Interviewer: How does a binder grip a surface where exposed hydrophobic side chains lie among acidic loops, covering the greasy parts without stranding the charges? That is the problem at this site on an E2 ubiquitin-conjugating enzyme.

The target sequence is: MWLSVNNVLLPTCHSVFLILRLQEDPPVGVSGAPSENNIMQWNAVIFGPEGTPFEDGTFKLVIEFSEEYPNKPPTVRFLSKMFHPNVYADGSICLDILQNRWSPTYDVSSILTSIQSLLDEPNPNSPANSQAAQLYQENKREYEKRVSAIVEQSWNDS

The starting design, a helical minibinder of 66 residues, is: DVVEYMREFGKYSLRSLVAALERAEREGDTRKMQVIAYLIYKKSTSDDDKRRAARLSLEYTIRLSQ

Designer: The binder's helix 4 lies across the target's strands, helix 3 meets target F47 and the acidic loop residues E55 and D56, and helix 1 rests against target W155. Every structure and outcome here is a computational prediction, with no experimental confirmation.

Interviewer: What does Y41F do in the binder's helix 3?

Designer: It is predicted to be harmless, with no real gain. Like tyrosine, phenylalanine lies against target G29 and F47, and it picks up target V28 as binder R51 loses it. The hydroxyl seems dispensable, but the start remains the working design.

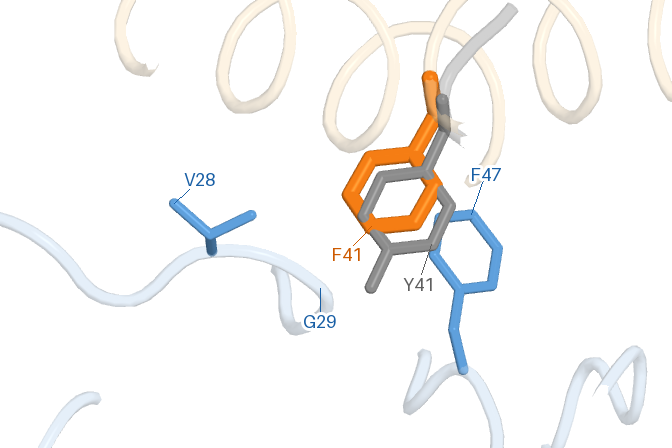
Y41F is shown with the old side chain gray, the new one orange, and target V28, G29 and F47 blue. Only one of the repeated predictions is pictured each time, with dashes for its possible hydrogen bonds; the text counts only contacts that most of the models share.

Interviewer: And Y41R, at the same position?

Designer: The modelled interaction gets much weaker. This variant cannot be placed reliably on the target, so its contacts are unknown. Since both aromatic residues serve here, I infer that the patch around target F47 prefers a ring to a flexible, charged chain.

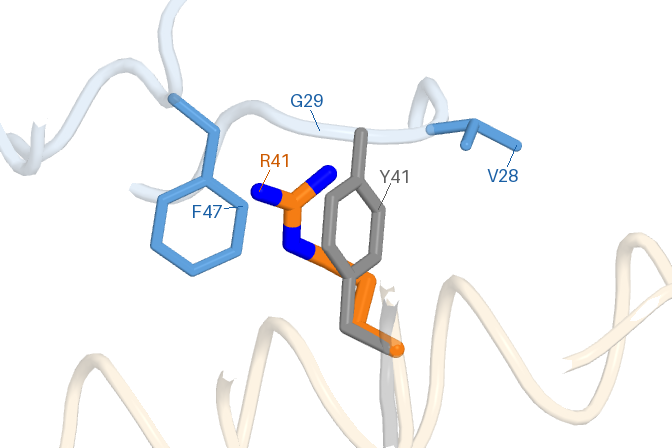
Y41R is laid onto the earlier design's pose, beside target V28, G29 and F47.

Interviewer: What about Y38R together with K42N?

Designer: That variant underperforms in silico. In the working design, binder Y38 packs against target F47 and hydrogen-bonds to D56, while binder K42 forms salt bridges with target E55 and D56. Asparagine lacks the charge for those bridges, but with two changes and no dependable pose, I cannot apportion blame.

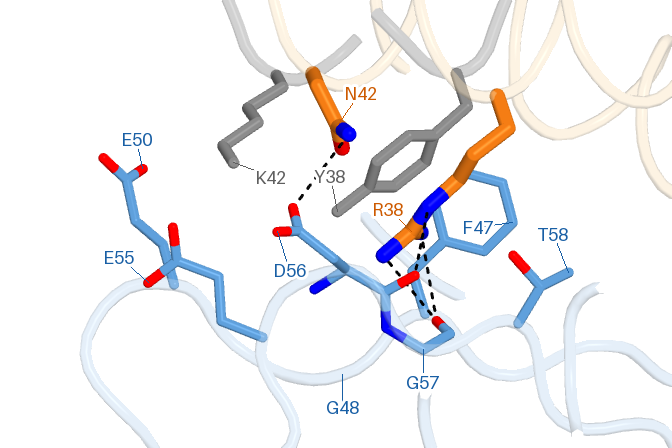
Y38R and K42N appear with target residues including F47, E55, D56 and T58.

Interviewer: How does M6Y with A54G fare?

Designer: It performs about level in silico, so neither change is kept. Binder Y6 meets target W155 as methionine does, while binder G54 only grazes target F47. The binder shifts, and its L58 gains target G29, V30 and F47 as other contacts with target V28 and G29 disappear. These gains and losses may cancel.

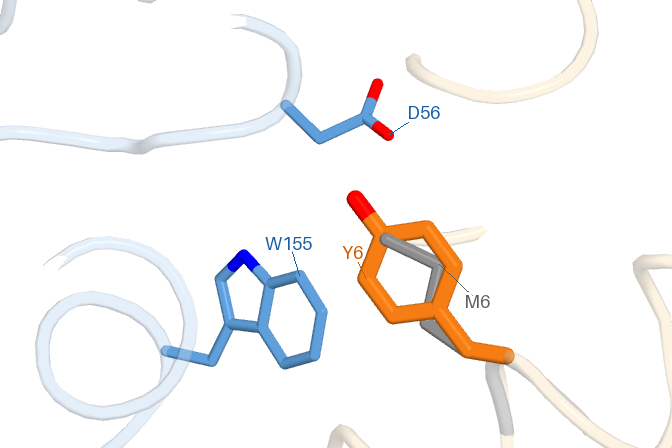
M6Y is shown near target D56 and W155, with the old binder laid onto the new pose.

Interviewer: What happens with S57V in helix 4?

Designer: It is predicted to stabilize the complex greatly, and this variant becomes the working design. Both residues touch target F47, but valine offers the ring a branched hydrocarbon in place of a hydroxyl that is costly to bury. That probably explains the gain, though binder L58 also reaches target N43 now.

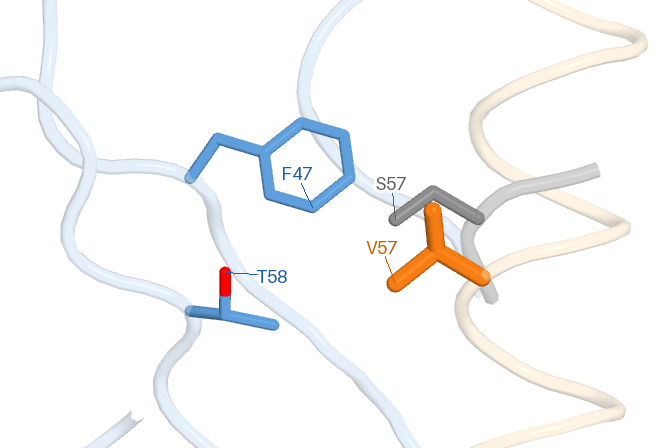
S57V is shown beside target F47 and T58.

Interviewer: And R55E with T61S, along the same helix?

Designer: The pair outperforms the working design in silico, and both changes carry forward. Binder position 55 skims target S31 before and after, and position 61 stays against target K60. Binder M6 gains contact with target W155, but the local contacts do not explain the improvement or show which change matters.

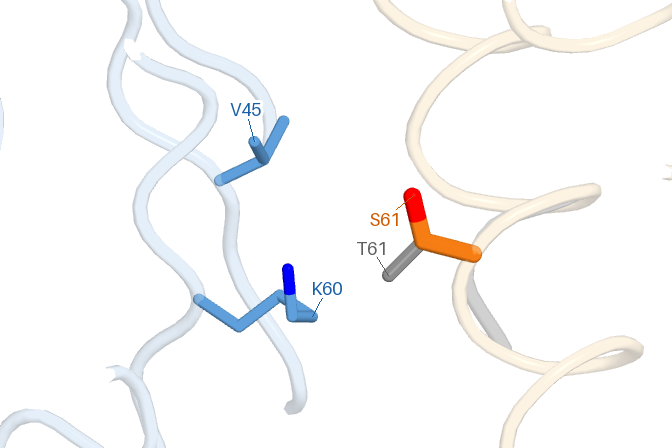
T61S appears with target V45 and K60.

Interviewer: What does V2G do in helix 1?

Designer: The modelled interaction gets much stronger, so G2 joins the working design. Valine's packing against target W155 gives way to a hydrogen bond from glycine's backbone to target N156. Binder V3 takes up W155, binder M6 reaches target D56, and binder R31 bonds to the backbone of N156. Removing the side chain plausibly lets this end of the helix settle closer.

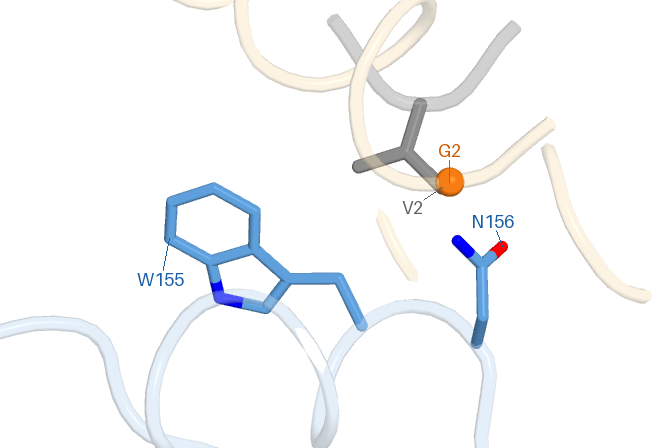
V2G is shown next to target W155 and N156.

Interviewer: How about A54W?

Designer: It is predicted to be very harmful. Binder A54 sits against target F47, and with tryptophan there, no trustworthy pose emerges. The likely reason is that the large ring has no room.

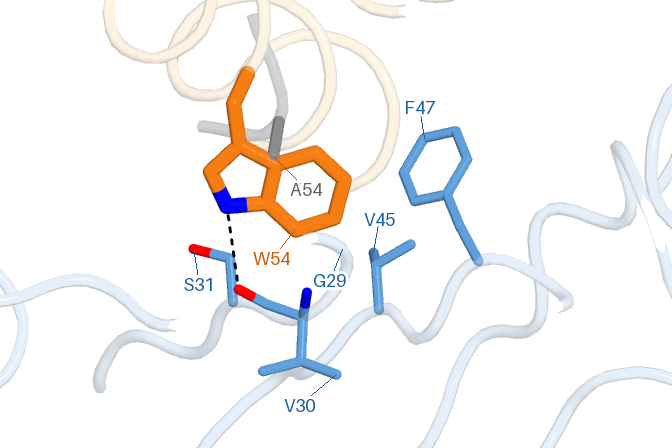
A54W is drawn among target G29, V30, S31, V45 and F47.

Interviewer: What comes of combining V3R and Y38R?

Designer: That variant is expected to be a weaker binder. Binder R3 keeps target W155 and adds E152. Binder R38 still lies against target F47 and D56, but trades the hydrogen bond to D56 for bonds to T58 and the G57 backbone, and binder M6 loses D56. Both variants containing Y38R fall behind, which hints that tyrosine suits the spot, though neither isolates it.

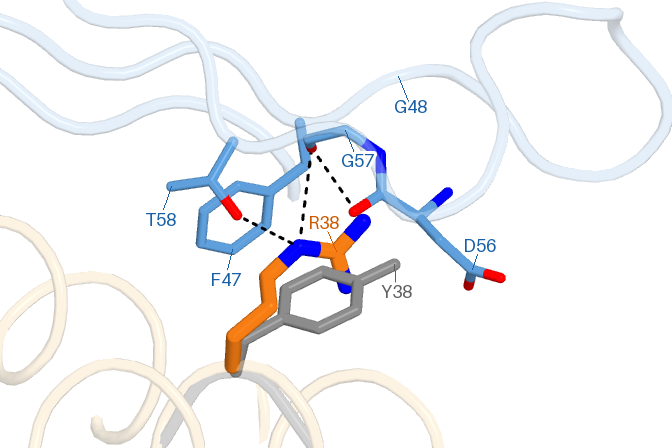
Y38R is shown with target F47, D56, G57 and T58.

Interviewer: And the binder changes A54L and E55A?

Designer: Together they are predicted to destabilize the complex severely. Leucine keeps target F47 and adds G29, V30 and S31, while binder position 55 remains marginal to S31. Given the tryptophan result, I suspect the extra contacts reflect crowding, although losing the glutamate may contribute.

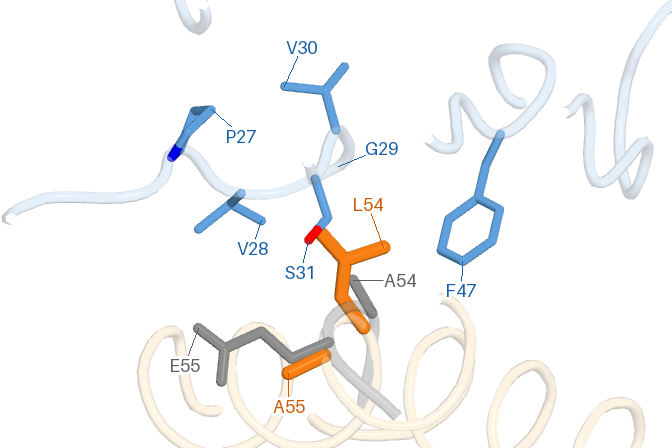
A54L and E55A appear near target G29, V30, S31 and F47.

Interviewer: What about D1L with R31A?

Designer: The modelled interaction gets weaker. Binder position 1 hardly meets target N156 either way. Binder R31, however, lies along target W155 and N156 and hydrogen-bonds to the backbone of N156 and D157, whereas alanine holds no lasting contact. That loss is the likelier cause, despite binder V3 gaining target E152, but the changes are not separated.

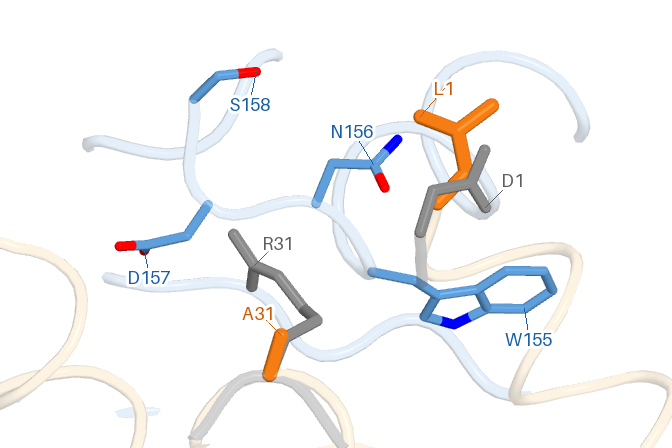
R31A and D1L are shown with target W155, N156, D157 and S158.

Interviewer: How does L58M compare?

Designer: It underperforms in silico. Binder L58 spreads over the target's strands, from S31 to A33 and from N43 to V45. Methionine keeps the rest but loses N43 and A44, suggesting that leucine's branched shape matters as well as its greasiness.

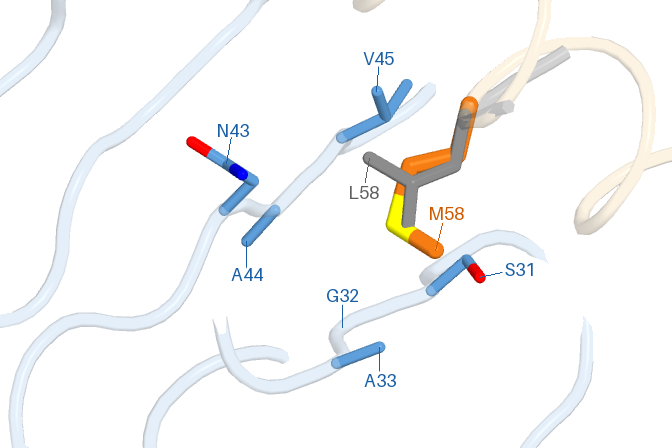
L58M is drawn against target S31, G32, A33, N43, A44 and V45.

Interviewer: What does D47A do?

Designer: It is predicted to be harmless, and the working design stays as it is. Binder D47 rests on target V28, which alanine scarcely reaches. A carboxylate against a hydrophobic side chain presumably contributes little to begin with.

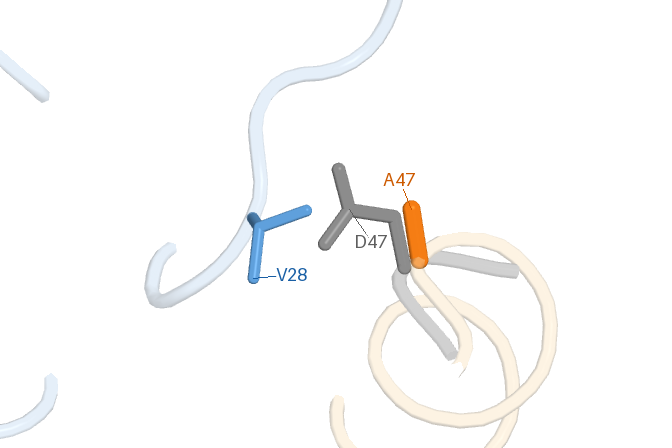
D47A is shown beside target V28.

Interviewer: And G2S, back in helix 1?

Designer: This change is predicted to be harmful. Serine hydrogen-bonds to target N156 and the W155 backbone and packs against W155, yet binder R31 loses its bond to the target D157 backbone. With both serine and valine trailing glycine, even a small side chain may disturb the fit here.

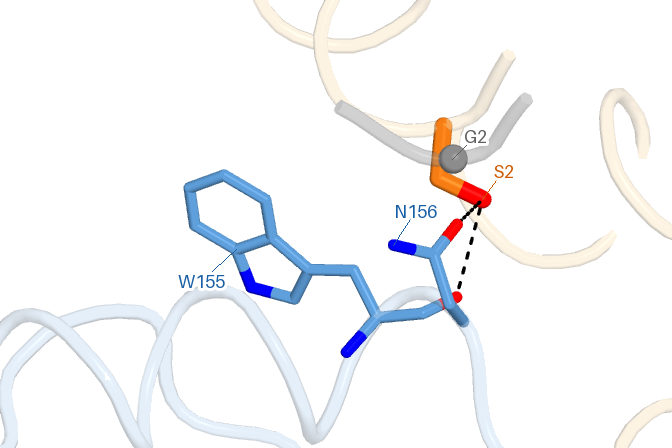
G2S appears with target W155 and N156.

Interviewer: What happens with K42R plus D47L?

Designer: The modelled interaction is essentially unchanged, and neither is kept. Binder R42 preserves the salt bridges to target E55 and D56, so either positive residue seems to serve. Binder L47 only brushes target V28, binder K50 loses V28, and binder Y41 gains a hydrogen bond to the target G29 backbone.

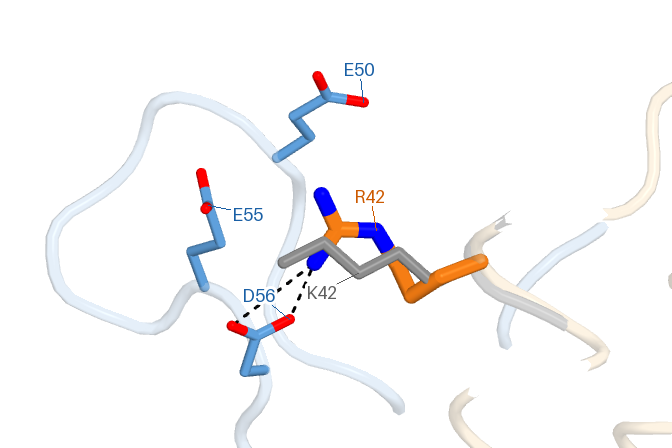
K42R is shown near target E50, E55 and D56.

Interviewer: How about R51L?

Designer: It is neutral in silico and is not carried forward. Binder R51 touches target P26 and V28 and bonds to the P26 backbone. Leucine packs against target P26 and R21, while binder E55 gains a salt bridge to R21, which may offset the lost hydrogen bond.

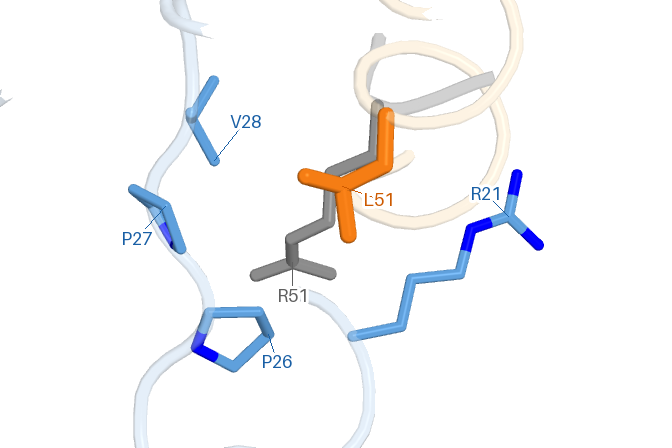
R51L is drawn with target R21, P26, P27 and V28.

Interviewer: Which design comes out best overall?

Designer: The one carrying V2G, R55E, S57V and T61S, which is expected to be a much stronger binder than the start.

Its sequence is: DGVEYMREFGKYSLRSLVAALERAEREGDTRKMQVIAYLIYKKSTSDDDKRRAAELVLEYSIRLSQ

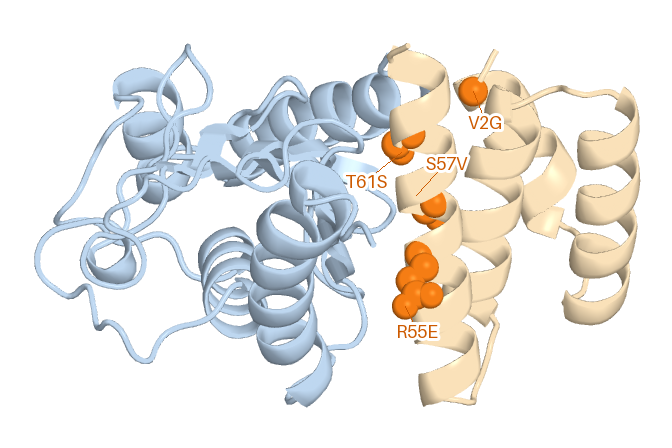
The whole final complex shows the target in pale blue and the binder in pale orange, with side chains that differ from the start as orange spheres.

Interviewer: So what does this target want from a binder?

Designer: The predictions favor closely fitted hydrophobic cover for target F47 and the neighboring strands: on the binder, valine at 57, leucine at 58, an aromatic ring at 41, a small residue at 54 and probably tyrosine at 38. Around target W155 and N156, they favor glycine at binder position 2, with V3 and M6 supplying the packing and, apparently, R31 bonding to the target backbone. A positive charge at binder 42 complements the acidic loop, and binder E55 and S61 are favored as a pair. Binder positions 47 and 51 look tolerant. The predictions argue against bulk at 54, arginine at 41 and probably 38, serine at 57, methionine at 58, and a side chain at 2, even where such a change adds contacts.